Q: The target is an unannotated protein from Actinomycetota, with this sequence: MHDFYIMCFMSSFLESSEDLPSWTFFSNHAHVLVCVAKQPDMRLGDIARRVGIRERTVHRIIQDLSESGYITILKDGRNNVYEVNLNRPLRHPLESDHDIRAVISPLLKKSKSS

The binder is a nanobody that starts as: EVQLVESGGGVVQPGGSLRLSCAASGSLGSLSSVYWYRQAAGIERELIATINSFGYPYYVDSVKGRFTISRDNSENTMYLQMNSLRAEDTGLYYCAARRTTRYGNYYYWGQGTLVTVSS

Predicted starting complex, target first:
């Protein structure tokens, strides 16, 4: 894991991609939410690698999510610890009767064990 | 309104174990996150563990590998299993919970349970 992370970080903007699709059903905001829900202290560089975007873009997305109330950022001295707020309404009028829970919960449910 | 009541504190020797419980007077499953904090004498209350509604935990470095947080929504109870206790773990332990609404975050605190680790 460490060696893979280092190699991916050094080439993240050009070569570390896993041939990510040209489009996805969920935005990178949703992808960042999934990352921090699964690992509340995930570092920005690790989020960037997993989502397939630049670290400065992750920083902007974290700001967007925090300012809109979708995450709360806790401090434990050195690290950010993220808490996802599932009871926040979705932003688009087509989605207005649902909370972010409707988007994130299915992505966080583990498949039934084989 | 949610009320939280801790139990399970006591006196234990170094290397020993304790299990703290935190009973909620409302649906624990409706809360965004649940937490354990501790406060040693003369020190500010510190976060030690959290667990979200999907069961993903976080631990501060000083307790990682020794403490386990869990929540049982069907029993409306949160737990902290504390193993390999040290004198430095002595303090007042609080459970806490957060409910997020469109108007903001609301925090609920227990009154604390005392843990003393002494030889």
């Amino acid at each position: 894991m460490h060696d893979f992370y280092i190699m991916c970080f050094m080439s993240s903007f050009l070569e570390s991609s896993e041939d990510l699709p040209s489009w996805t059903f969920f935005s990178n905001h949703a992808h960042v939410l999934v990352c921090v829900a699964k690992q509340p202290d995930m570092r920005l560089g690790d989020i960037a690698r997993r989502v397939g975007i630049r670290e400065r873009t992750v920083h902007r997305i974290i700001q967007d999510l925090s300012e809109s109330g979708y995450i709360t950022i806790l401090k434990d001295g050195r690290n950010n610890v993220y808490e996802v707020n599932l009871n926040r309404p979705l932003r688009h009028p087509l989605e207005s009767d649902h909370d972010i829970r409707a988007v994130i919960s299915p992505l966080l449910k583990k498949s039934k064990s084989s | 309104e949610v009320q939280l009541v801790e139990s399970g504190g006591g006196v234990v020797q170094p290397g020993g174990s304790l299990r703290l419980s935190c009973a909620a007077s409302g649906s624990l499953g409706s809360l965004s996150s649940v937490y354990w904090y501790r406060q040693a004498a003369g020190i500010e209350r510190e976060l030690i563990a959290t667990i979200n509604s999907f069961g993903y935990p976080y631990y501060v470095d000083s307790v990682k590998g020794r403490f386990t947080i869990s929540r049982d929504n069907s029993e409306n109870t949160m737990y902290l299993q504390m193993n390999s206790l040290r004198a430095e773990d002595t303090g007042l332990y609080y459970c806490a919970a957060r409910r997020t609404t469109r108007y903001g975050n609301y925090y609920y605190w227990g009154q604390g349970t005392l843990v003393t680790v002494s030889s």

Where does it sit?

A: On a patch of target helices, strands and loops, including A37 to D41, V81 to L86 and S105 to K110. Numbering runs sequentially along each chain, not by an antibody scheme. All structures and binding outcomes here are computed, not measured.

Q: Each round mutates the template, the best nanobody so far. Does binding get better or worse with F to L at position 54, in CDR2?

A: Worse, most likely. F54 rests against the target's L86, S105 and L108, while the leucine variant has no reliable pose. Leucine is hydrophobic too, but may fill this patch less fully.

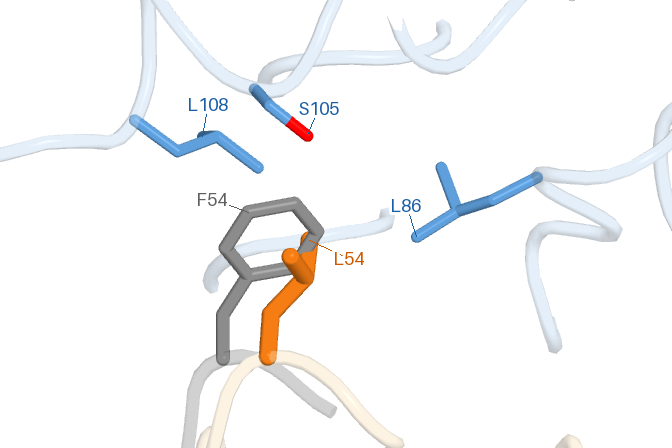
F to L at position 54, with the old side chain gray, the new one orange, and target L86, S105 and L108 blue. Here and below, any dashes link polar atoms that lie close in one sampled model; the text follows the consensus of the predictions, so the two can differ.

Q: Does F to T at position 54 retain, exceed or fall short of the template's binding?

A: It is predicted to fall far short. No convincing complex emerges, plausibly because small, polar threonine cannot cover the two target leucines.

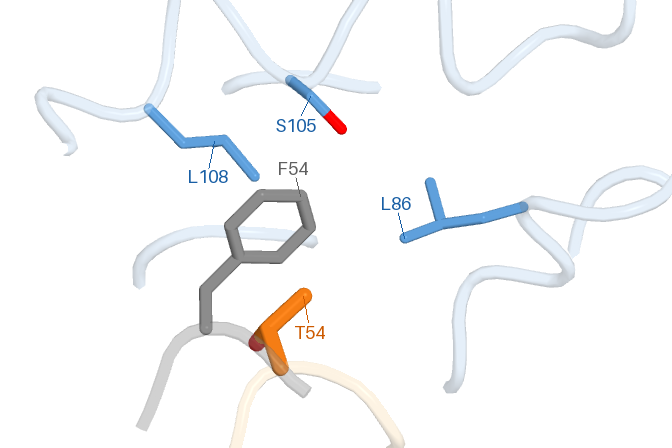
F to T at position 54, beside target L86, S105 and L108.

Q: Would binding suffer with R to Y at position 98 plus T to S at position 100, both in CDR3?

A: No, it is expected to hold steady, and the template stays. Y98 gives up arginine's salt bridge to target E83 but hydrogen-bonds to target T72 and N85. S100 trades a hydrogen bond to N85 for one from its backbone to target N87, and binder Y56 gains one to the target's L108 backbone.

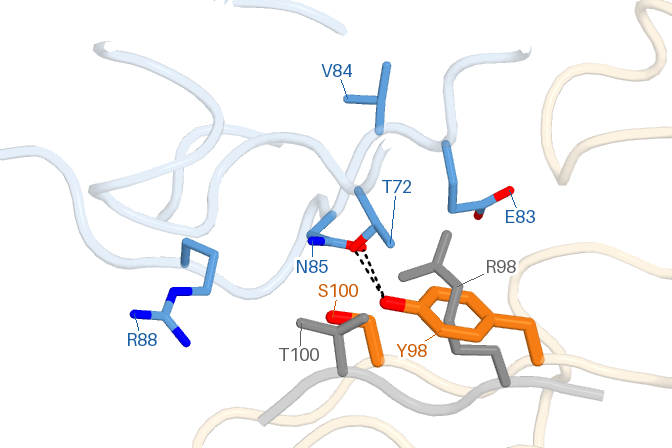
R to Y at position 98 and T to S at position 100, with target T72, E83, N85 and R88.

Q: What does N to T at position 52, in CDR2, do to binding?

A: Predicted binding becomes much weaker. N52 hydrogen-bonds to the backbone of target A37, and the variant cannot be placed with confidence. Shorter, branched threonine may not reach that backbone.

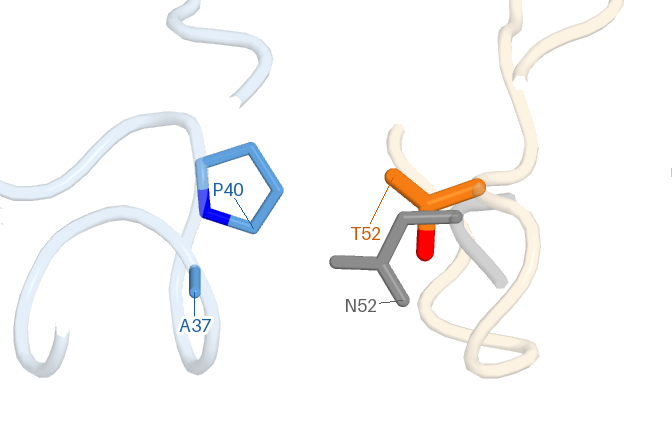
N to T at position 52, near target A37 and P40.

Q: Is binding better or worse with Y to R at position 58, also in CDR2?

A: Far worse, most likely. Y58 lies against target P40, D41 and V81 and hydrogen-bonds to D76. Arginine yields no dependable pose despite those acidic neighbours, suggesting that the ring's fit matters more than opposite charge.

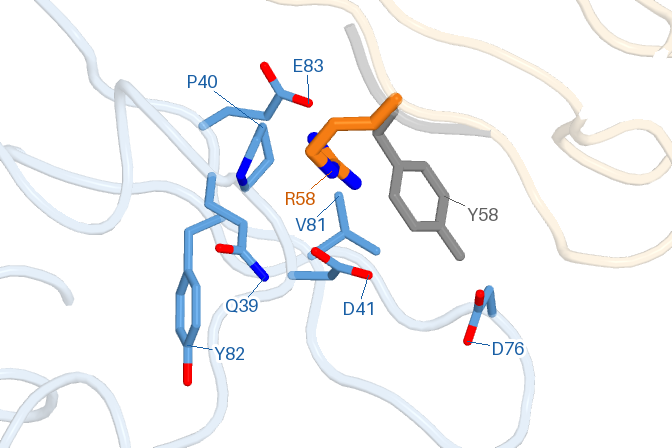
Y to R at position 58, overlaid on the template's pose near target P40, D41, D76 and V81.

Q: How does Y to E at position 56, in the same loop, compare with the template?

A: It falls far short in the prediction. Y56 contacts target A37, K38 and K110, whereas the glutamate variant finds no clear placement. The lysines probably offer their hydrocarbon stems to the ring, a contact that glutamate would replace poorly.

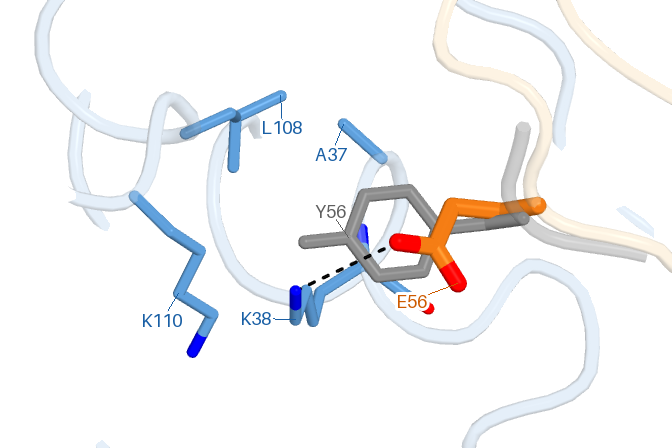
Y to E at position 56, among target A37, K38, L108 and K110.

Q: Would binding suffer with T to S at position 100 alone?

A: No, it is predicted to improve, and this becomes the template. The contacts with target N85 give way to a hydrogen bond from the S100 backbone to target N87, while binder S33 loses its bond to target E83. Dropping the methyl group may let the loop settle differently. By comparison, Y98 seems to cancel this benefit in the paired round.

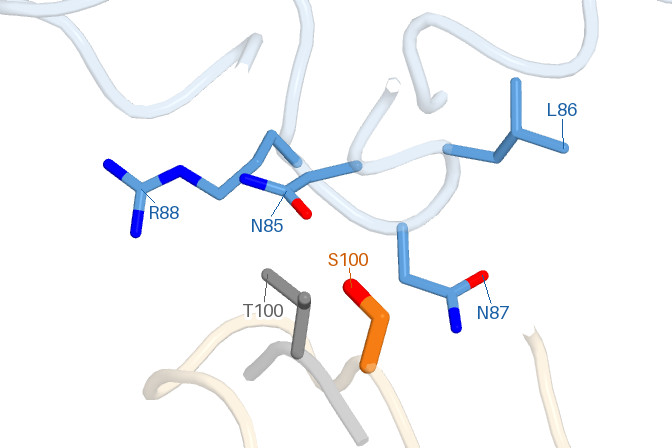
T to S at position 100, alongside target N85, L86, N87 and R88.

Q: What follows from S to N at position 33, in CDR1?

A: Modelled binding becomes stronger, and N33 is kept. Serine only grazes target E83, while the longer asparagine sits against it, perhaps closing a gap.

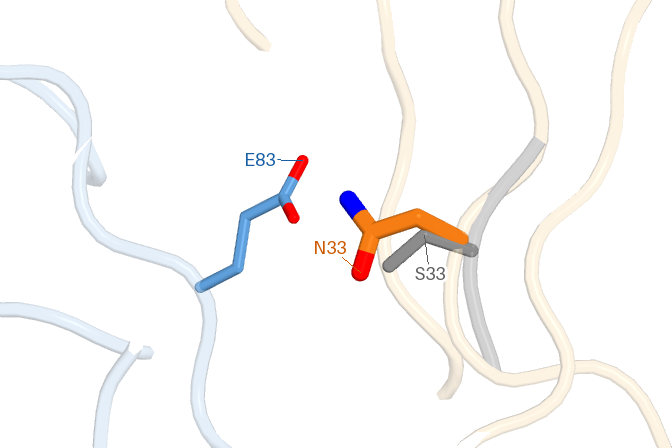
S to N at position 33, next to target E83.

Q: Is F to K at position 54 better or worse for binding?

A: Far worse, most likely. No trustworthy pose remains. Lysine would bring a charge to where the ring meets target L86 and L108, which is presumably costly.

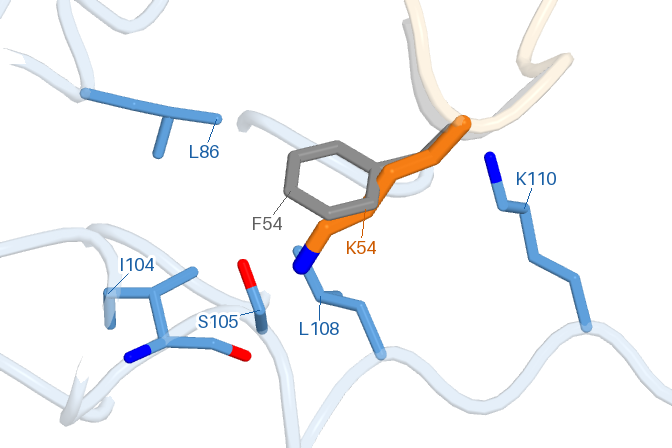
F to K at position 54, overlaid on the template's pose near target L86, I104, S105 and L108.

Q: Does R to H at position 98 retain, exceed or fall short of the template's binding?

A: It is computed to fall far short. Histidine hydrogen-bonds to target E83 but loses the salt bridge and the bond to target N85, probably because it is shorter and mostly neutral. New contacts from binder V60 to target D76 and binder Y107 to E83 do not compensate.

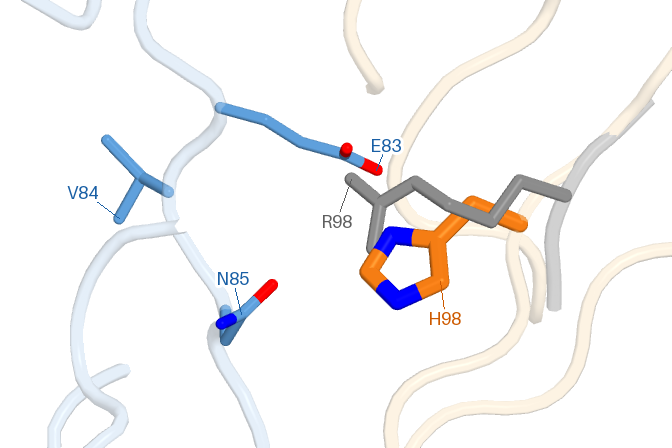
R to H at position 98, facing target E83, V84 and N85.

Q: Would S to E at position 32, in CDR1, hurt binding?

A: No, binding is expected to improve, and E32 joins the template. Serine has no lasting target contact, whereas glutamate reaches target L86 and forms a salt bridge with target R101. Its length and charge appear to extend the interface.

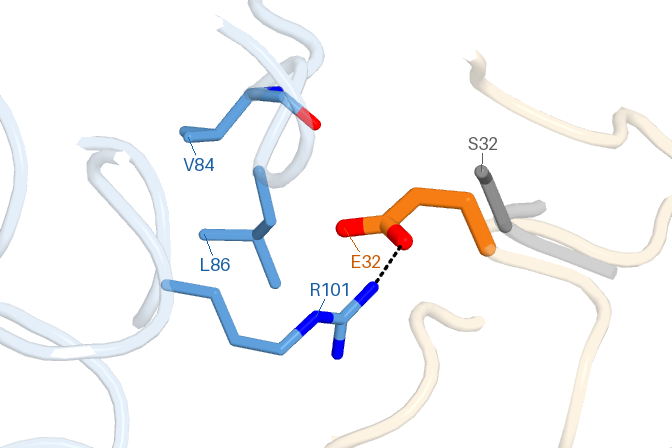
S to E at position 32, with target V84, L86 and R101.

Q: On this template, what consequence does R to H at position 98 have?

A: Predicted binding becomes weaker, so R98 stays. Histidine still touches target E83 and bonds to N85, but lacks arginine's salt bridge and its bond to the target's V84 backbone. Binder E32 and S100 gain hydrogen bonds to the target backbone, while binder Y56 loses one. Again the charge pair seems important.

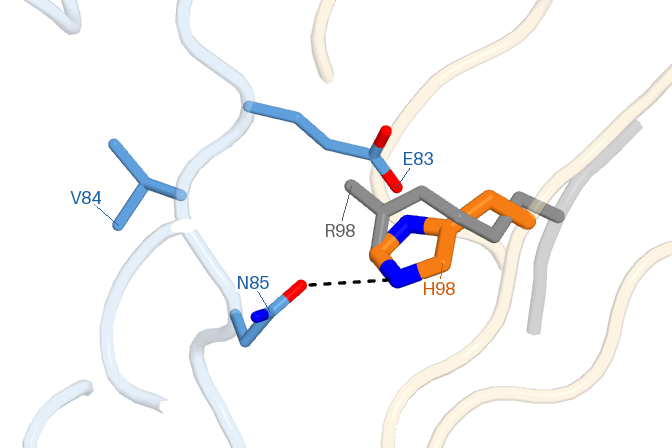
R to H at position 98, shown with target E83, V84 and N85.

Q: Does binding get better or worse with Y to L at position 58?

A: Worse, most likely. Leucine preserves the packing with target P40, D41 and V81 but cannot hydrogen-bond to D76, which suggests that tyrosine's hydroxyl contributes.

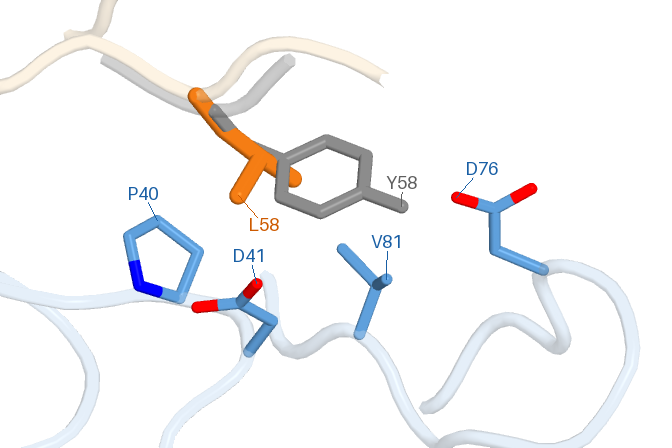
Y to L at position 58, beside target P40, D41, D76 and V81.

Q: And how does Y to E at position 58 compare with the template?

A: Its predicted binding falls far short, with no credible pose. Glutamate removes the ring and would probably be repelled by target D41 and D76.

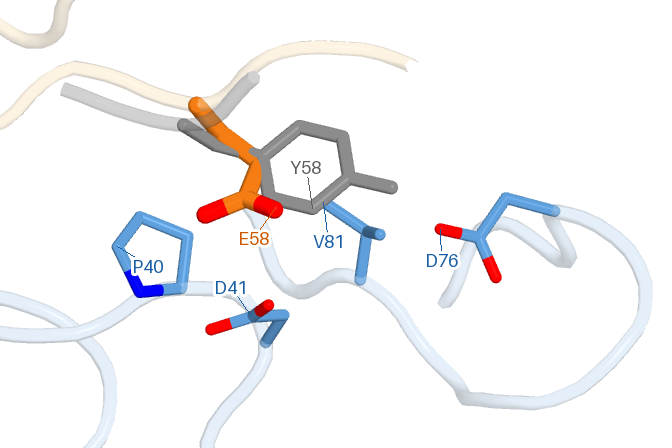
Y to E at position 58, near target P40, D41, D76 and V81.

Q: Would binding suffer with T to Y at position 101, in CDR3?

A: No, it is expected to hold steady, and T101 stays. Threonine brushes target N87 and R88. In the variant, the Y101 backbone and binder S100 both hydrogen-bond to R88. The contacts do not explain why this brings no gain.

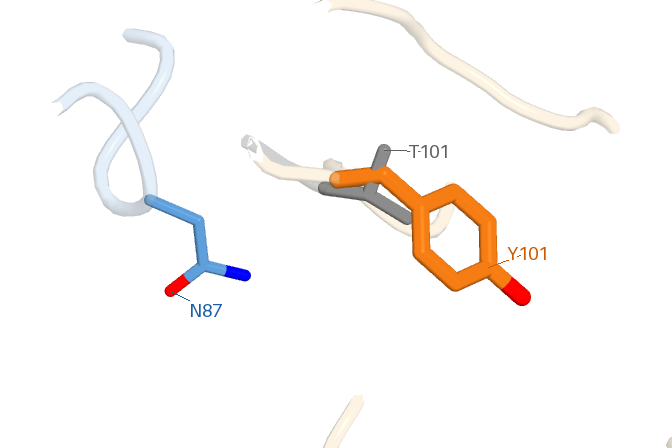
T to Y at position 101, next to target N87.

Q: What happens with S to E at position 53, in CDR2, plus R to I at position 99, in CDR3?

A: Computed binding becomes stronger, and both mutations are kept. Where serine only skims target L86, E53 lies against it and forms a salt bridge with target R101. Binder E32 loses its own bridge to R101 but bonds to the L86 backbone, and binder S100 bonds to the backbones of target L86 and N87. Position 99 goes from no stable contact to a faint one with N87. E53 has the clearer contacts, but neither mutation is tested alone, so the credit cannot be assigned.

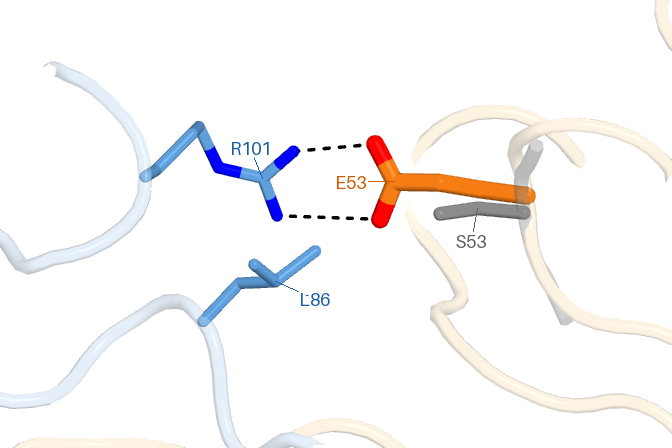
S to E at position 53 and R to I at position 99, with target L86 and R101.

Q: Which design ranks best overall?

A: The one carrying E32, N33, E53, I99 and S100. It is predicted to bind far better than the start, with a confidently modelled interface. Its sequence is: EVQLVESGGGVVQPGGSLRLSCAASGSLGSLENVYWYRQAAGIERELIATINEFGYPYYVDSVKGRFTISRDNSENTMYLQMNSLRAEDTGLYYCAARISTRYGNYYYWGQGTLVTVSS

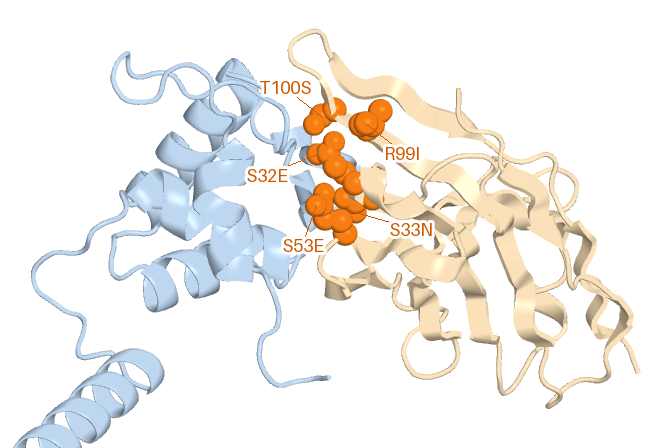
The final complex, with the target pale blue, the binder pale orange and side chains that differ from the start as orange spheres.

Q: What does this target want from a binder?

A: The predictions favor an aromatic CDR2: F54 on target L86 and L108, Y56 along target K38 and K110, and Y58 on target P40 and V81 with a hydrogen bond to D76. They also favor binder N52 for reaching the target's A37 backbone, and a long, positive R98 for pairing with target E83.

Around that core, they prefer asparagine at binder position 33, a small serine at 100, and glutamates near target R101 at positions 32 and 53, the latter seen only together with I99. They argue against replacing the CDR2 rings with smaller or charged side chains, even where opposite charges lie nearby, and against threonine at 52 or histidine at 98.